# Side-chain changes in a minibinder against dTDP-4-dehydrorhamnose 3,5-epimerase

A protein surface that mixes exposed backbone, hydrocarbon and charged groups poses a problem of balance: a binder must cover the nonpolar parts while making up for the water it strips from the polar ones. Here such a site, formed by strands and loops of a Bacteroidota dTDP-4-dehydrorhamnose 3,5-epimerase, meets a 94-residue minibinder, mainly along the binder's first helix and fifth strand.

Target sequence: MKFEPTDIAGLTVIHYQPFADARGGFVKTIHRESFEQEGLEWQFAESYFSISARDVIRGMHFQVPPHDHDKLVHVVKGSIIDVVLDIRNDAPTYGSWVATLLNDENRKALYIGKGLAHGFLSLEPDTIVEYHTTTQQHKACEGGVLWNSFGYEWPVAAPVLSERDKGFAAFSHAQTWFA

Starting binder sequence: SEAERREMEEKLARLALDSLRRSIPPEIETVVEEEVEDSDDELIIVYRVRDADNLGGEPLQTLVFVFDKKSPRGQVTVVAQYDGKTKTAKVNLN

Backbone model:
Amino acid sequence: MKFEPTDIAGLTVIHYQPFADARGGFVKTIHRESFEQEGLEWQFAESYFSISARDVIRGMHFQVPPHDHDKLVHVVKGSIIDVVLDIRNDAPTYGSWVATLLNDENRKALYIGKGLAHGFLSLEPDTIVEYHTTTQQHKACEGGVLWNSFGYEWPVAAPVLSERDKGFAAFSHAQTWFA
Amino acid sequence: SEAERREMEEKLARLALDSLRRSIPPEIETVVEEEVEDSDDELIIVYRVRDADNLGGEPLQTLVFVFDKKSPRGQVTVVAQYDGKTKTAKVNLN
Repeated sequence: MKFEPTDIAGLTVIHYQPFADARGGFVKTIHRESFEQEGLEWQFAESYFSISARDVIRGMHFQVPPHDHDKLVHVVKGSIIDVVLDIRNDAPTYGSWVATLLNDENRKALYIGKGLAHGFLSLEPDTIVEYHTTTQQHKACEGGVLWNSFGYEWPVAAPVLSERDKGFAAFSHAQTWFA
Repeated sequence: SEAERREMEEKLARLALDSLRRSIPPEIETVVEEEVEDSDDELIIVYRVRDADNLGGEPLQTLVFVFDKKSPRGQVTVVAQYDGKTKTAKVNLN
């Protein structure tokens, strides 16, 4: 697998190397030696997946200290536009975002470091996104930024979001999001 | 490969087009016009979604996909005009 930095420190694109034969495909998603060479965590505390209808937006999500975490995100089936927002107030890229196409054909993943908020738009029905996190979910440490409040314009006319995600505070440069 | 990249570009364009078209009332019959310009620097795909009963009028929606061949991130810019709005989205393909 190959690792590519982005303009946001702590956000890395991972290019998986799928194998295919008459049985179908195989994708190695976590490989200790490769992750260690790039300084990435390979021991995850929790893994889960979501199944999303088309036009669903989930985000923008993060956890704060002491339960902040790195997050590995990849698409098992379907397609997403994955958007990552830098909420580290002292970072040179604070308030900047990166949008990346992830799907079951390009076999890309994102490694999302601490202090970055994550969301996505599902482009296909029954899109399966799998997550690996370095700490467990901790509800008291969960935070969010309102999905349409930081300058990214999502290519969707009528997105579907949860009530929780619609209720997040709007992004503001005057607010401390992640200390 | 170049063929795999072109398939990905066309897939994104089709998925985004289909998403925006779902906002058009289903009782309106539409026709989609496609224009493609492929140059050394850019692949441009334009979709114009027209009311089948008013082909000479303004499109109901216009989508322009600009795939920047020189971007290290494979950036695509999506410009959508619908419902009297203009929306611009950027997505990295690489």

All structures and binding outcomes below are computational estimates, and none has been measured. Each trial changes one binder residue in the baseline, the best design up to that point.

## 1. Lys90Phe

Lys90, in the binder's fifth strand, hydrogen-bonds through its backbone to target Tyr152. The predicted effect of Lys90Phe on binding, judged against the baseline, is a reduction. Phenylalanine keeps that bond and adds packing against target Trp97, so the contacts do not explain the loss. Lys90 stays.

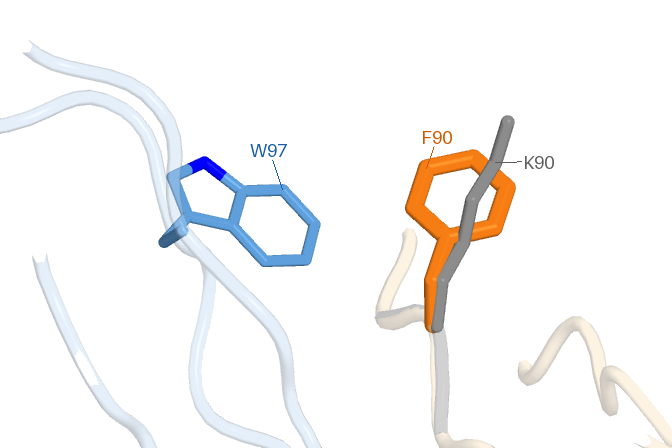
Lys90Phe beside target Trp97, with the old side chain in gray, the new one in orange and target residues in blue. Here and below, any dashes link polar atoms that lie close in one sampled model; the text counts only contacts that most of the models share.

## 2. Leu15Lys

Leu15, in the binder's first helix, rests against target Leu123 and Glu124. Carrying Leu15Lys, the binder is expected to bind far worse than the baseline. The variant cannot be placed reliably on the target, leaving its contacts unknown. A charge is probably costly where leucine covers nonpolar surface, even with a glutamate nearby. Leu15 is kept.

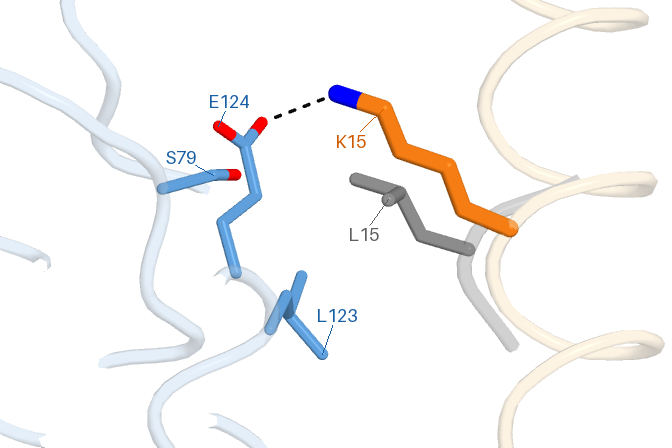
Leu15Lys with target Ser79, Leu123 and Glu124.

## 3. Val91Ile

Val91, in the binder's fifth strand, touches target Ile81, Thr100 and Leu101. In the prediction, Val91Ile seems to help binding. Isoleucine contacts Ile81 and Leu101, while binder Met8 loses some of its packing. The extra carbon may fill this hydrophobic patch better while preserving the β-branching that suits a strand. Ile91 enters the baseline.

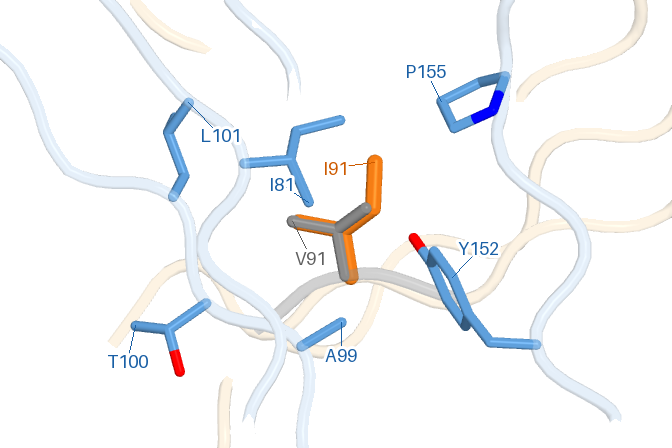
Val91Ile among target Ile81, Ala99, Thr100 and Leu101.

## 4. Ser19Asn

Ser19, in the binder's first helix, hydrogen-bonds to target Asp55. In the Ser19Asn variant, the modelled interaction with the target is greatly weakened. Asparagine only grazes target Asp55 and Leu123, and the hydrogen bond disappears, as does one from the backbone of binder Asn94 to target Lys108. The longer amide apparently cannot reproduce the geometry of the hydroxyl. Ser19 remains.

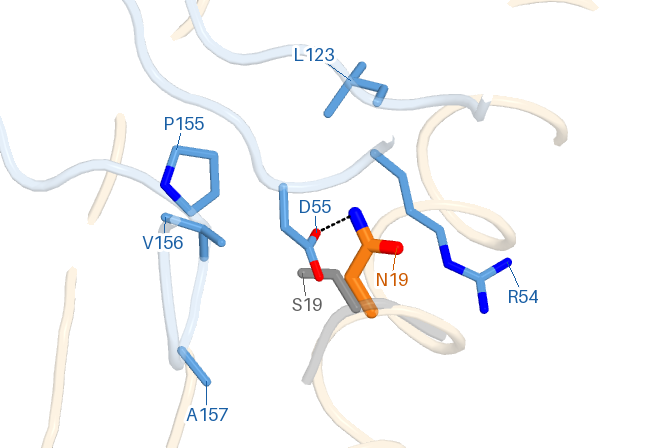
Ser19Asn near target Arg54, Asp55 and Leu123.

## 5. Ala89Ser

Ala89, in the binder's fifth strand, lies against target Pro155. The computed effect of Ala89Ser on binding is an improvement over the baseline. Serine keeps the proline contact and adds a hydrogen bond to the backbone of target Glu153. Elsewhere, binder Met8 regains packing and binder Tyr82 leaves target Ala157. The likely benefit is a satisfied backbone group for very little added bulk. Ser89 is carried forward.

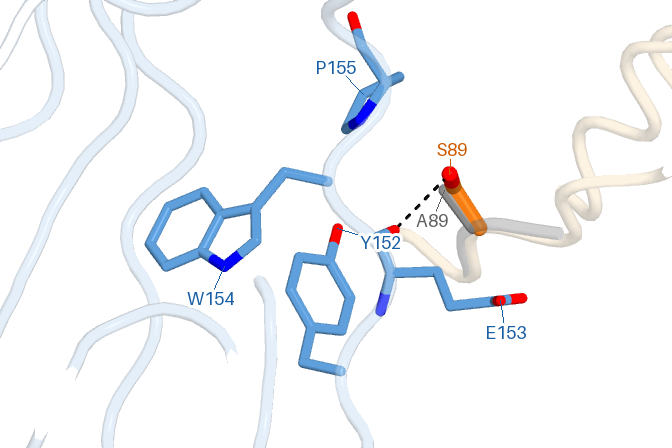
Ala89Ser beside target Tyr152, Glu153, Trp154 and Pro155.

## 6. Arg22Leu

Arg22, in the binder's first helix, forms a salt bridge with target Asp55 while lying against the like-charged target Arg54. With Arg22Leu, the binder is predicted to bind less well than the baseline. Leucine hardly reaches either residue, and binder Met8 and Leu15 lose some packing. Giving up the salt bridge seems to cost more than is saved by removing the repulsion. Arg22 stays.

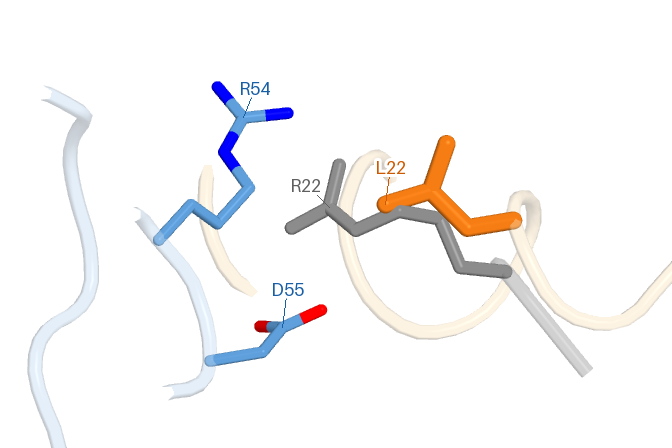
Arg22Leu opposite target Arg54 and Asp55.

## 7. Lys90Tyr

Binder Lys90 still meets the target through its backbone bond to Tyr152. Lys90Tyr seems not to matter for predicted binding. Like phenylalanine, tyrosine keeps the bond and reaches target Trp97, yet neither ring brings a gain. Its hydroxyl may make tyrosine more tolerable at a partly exposed position, although the contacts do not establish this. The baseline keeps lysine.

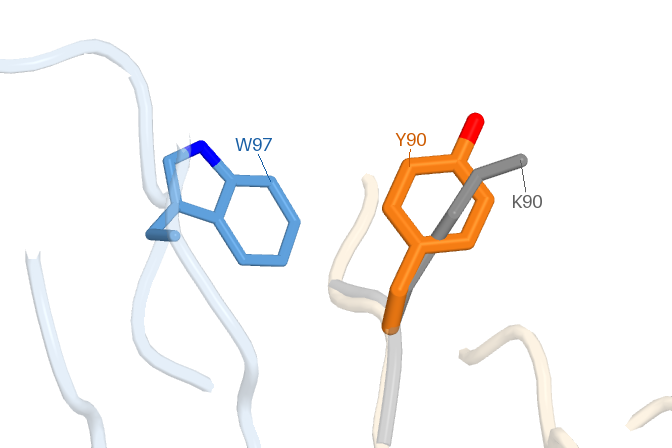
Lys90Tyr beside target Trp97.

## 8. Ser19Ile

In the present baseline, binder Ser19 hydrogen-bonds to target Asp55, touches Val156 and shares a backbone hydrogen bond with Ala157. In the Ser19Ile variant, the computed interaction is weakened. Isoleucine lies against target Asp55, Leu123 and Val156 but makes neither hydrogen bond. Taken with the asparagine result, this suggests that a small donor to the aspartate is worth more than added bulk. Serine is retained.

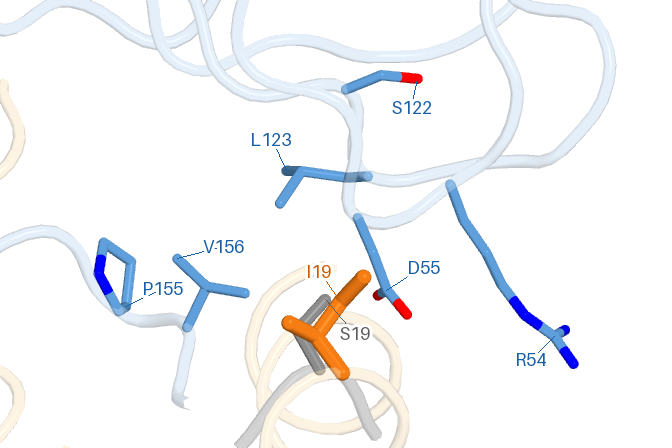
Ser19Ile with target Asp55, Leu123 and Val156.

## 9. Leu12Val

Leu12, in the binder's first helix, contacts target Leu101. Judged against the baseline, the predicted effect of Leu12Val on binding is neutral. Valine still reaches Leu101, so a shorter hydrophobic side chain appears sufficient here. The change is not carried forward.

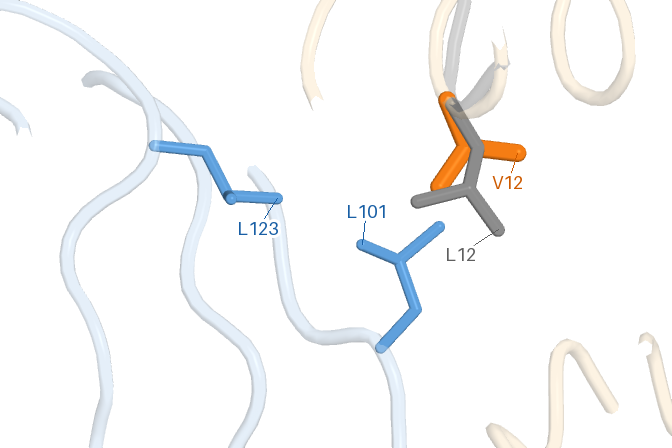
Leu12Val near target Leu101 and Leu123.

## 10. Ile91Trp

Binder Ile91 sits against the target strand residues Ile81 and Leu101. Carrying Ile91Trp, the binder is expected to bind worse than the baseline. Tryptophan keeps Ile81 and reaches target Ala99 and Pro155, but gives up Leu101, which both valine and isoleucine touch. The broad, rigid ring probably fits this patch less well than a branched aliphatic group. Ile91 stays.

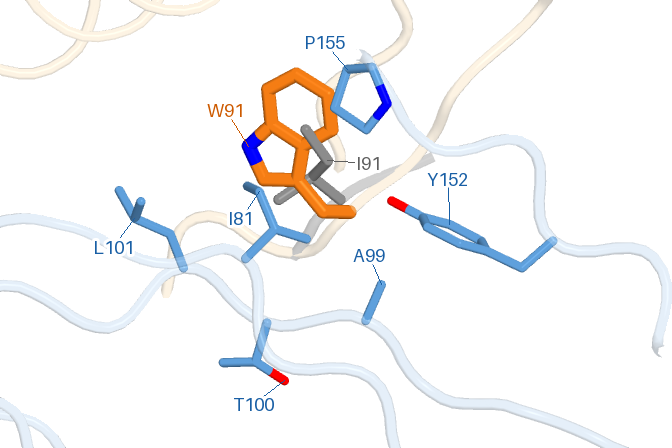
Ile91Trp among target Ile81, Ala99, Leu101 and Pro155.

## 11. Ser89Lys

Binder Ser89 touches target Pro155 and hydrogen-bonds to the backbone of Glu153. Ser89Lys seems to hurt predicted binding severely. No dependable model of the complex emerges, so new contacts cannot be assigned. A long, charged side chain plausibly lacks room where alanine and serine fit against the target loop. Ser89 is kept.

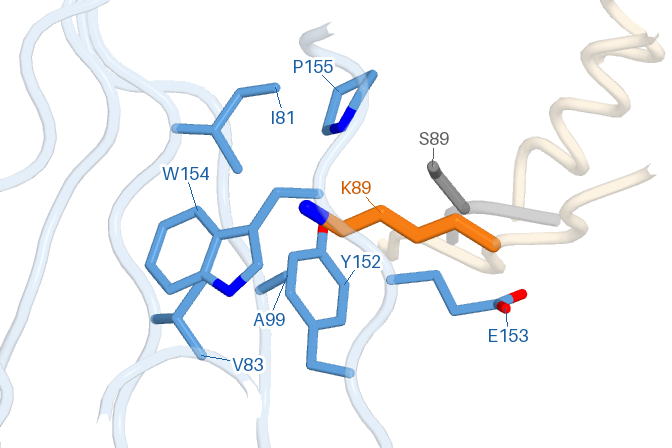
Ser89Lys, overlaid on the baseline pose, with target Ile81, Tyr152, Glu153 and Pro155.

## 12. Arg22Asp

Binder Arg22 faces adjacent opposite charges on the target, pairing with Asp55 and lying close to Arg54. In the Arg22Asp variant, the modelled interaction is preserved. Aspartate forms a salt bridge with Arg54 instead, although several helix contacts are lost elsewhere. Since leucine fares worse, the position appears to favor a charge that can pair with either partner. Arginine remains in the baseline.

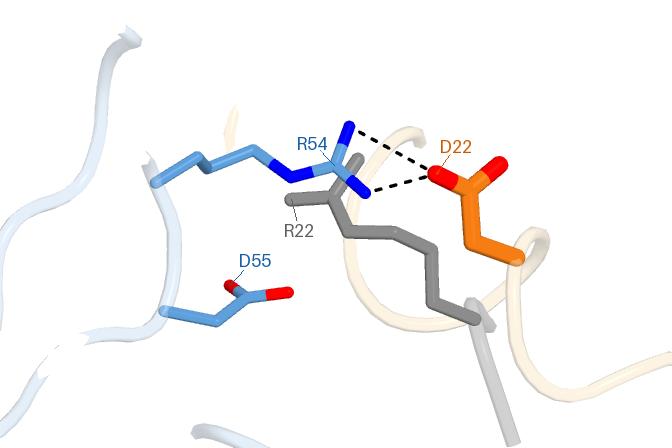
Arg22Asp opposite target Arg54 and Asp55.

## 13. Ser89Val

The hydroxyl of binder Ser89 bonds to the target backbone at Glu153, next to its contact with Pro155. The predicted effect of Ser89Val on binding is a large reduction. Valine retains the proline contact but cannot make the hydrogen bond. Its branched hydrocarbon may also crowd the loop and shield a polar backbone group from water. Serine stays.

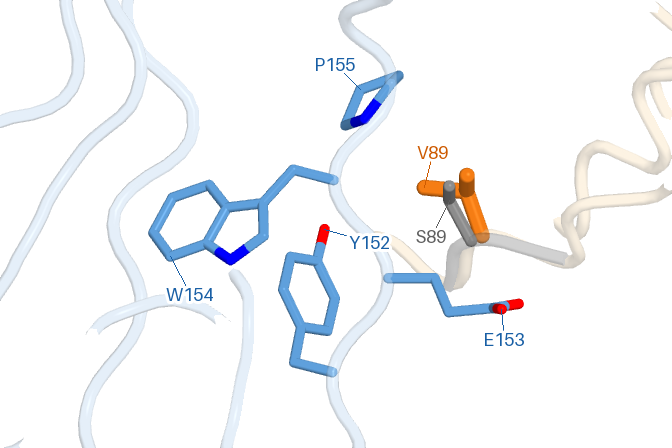
Ser89Val beside target Tyr152, Glu153, Trp154 and Pro155.

## 14. Leu20Phe

Leu20, in the binder's first helix, touches target Pro155 and Val156 in the baseline. With Leu20Phe, the binder is computed to bind better. Phenylalanine keeps both contacts and extends to target Ala157. Binder Tyr82 also regains Ala157 and binder Ile91 reaches target Thr100, while binder Met8 loses some packing. The ring probably covers this nonpolar stretch of loop more completely. Phe20 joins the baseline.

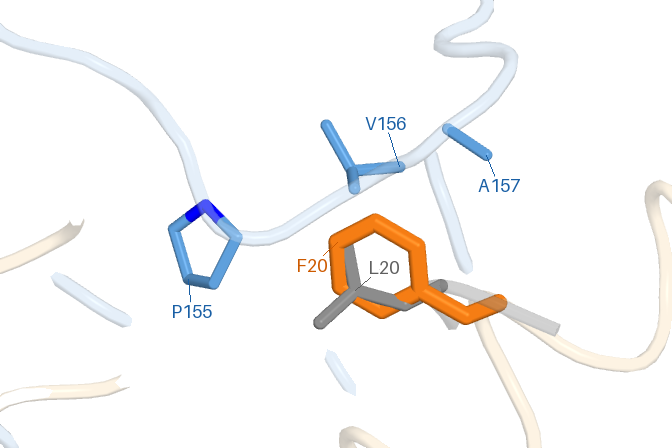
Leu20Phe against target Pro155, Val156 and Ala157.

## 15. Phe20Met

Binder Phe20 spans target Pro155, Val156 and Ala157. By the prediction, Phe20Met seems to hurt binding. Methionine holds Val156 and Ala157 but loses Pro155, and the backbone bond from binder Asn94 to target Lys108 is also lost. A flexible chain likely covers the proline less well than a flat ring does. Phe20 is retained.

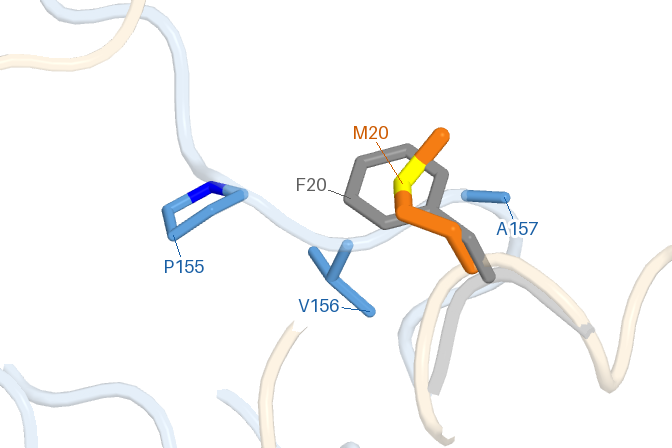
Phe20Met against target Pro155, Val156 and Ala157.

## The resulting design and what the target favors

The best design in the series carries Leu20Phe/Ala89Ser/Val91Ile. Its interface is modelled with confidence, and it is predicted to bind far better than the starting design.

Final binder sequence: SEAERREMEEKLARLALDSFRRSIPPEIETVVEEEVEDSDDELIIVYRVRDADNLGGEPLQTLVFVFDKKSPRGQVTVVAQYDGKTKTSKINLN

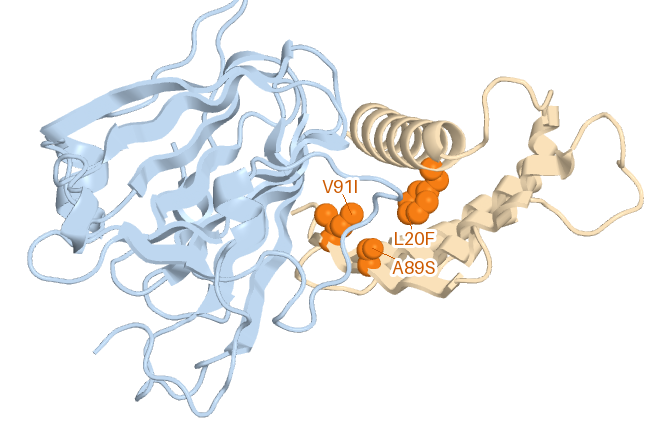
The whole final complex, with the target in pale blue, the binder in pale orange and the side chains of Leu20Phe/Ala89Ser/Val91Ile as orange spheres.

The predictions favor a binder that lays a strand along the target, with backbone hydrogen bonds from binder Thr88, Lys90 and Asn92, and sets a helix beside it. Salt bridges link binder Lys11 to target Glu105 and Glu124, and binder Arg73 to target Glu4 and Asp7, although no trial tests them.

The preferred nonpolar side chains on the binder are isoleucine at 91 for target Ile81 and Leu101, phenylalanine at 20 for the loop from Pro155 to Ala157, and leucine at 15 for Leu123. Position 12 accepts leucine or valine. Among polar contacts, the predictions favor serine at both 19 and 89, bonding to target Asp55 and the Glu153 backbone respectively, and a charge of either sign at 22.

They disfavor larger side chains in place of either serine, lysine at 15, methionine at 20, leucine at 22 and tryptophan at 91. An aromatic ring at 90 offers no predicted gain. Added bulk appears useful only where it matches a nonpolar surface and leaves the hydrogen bonds intact.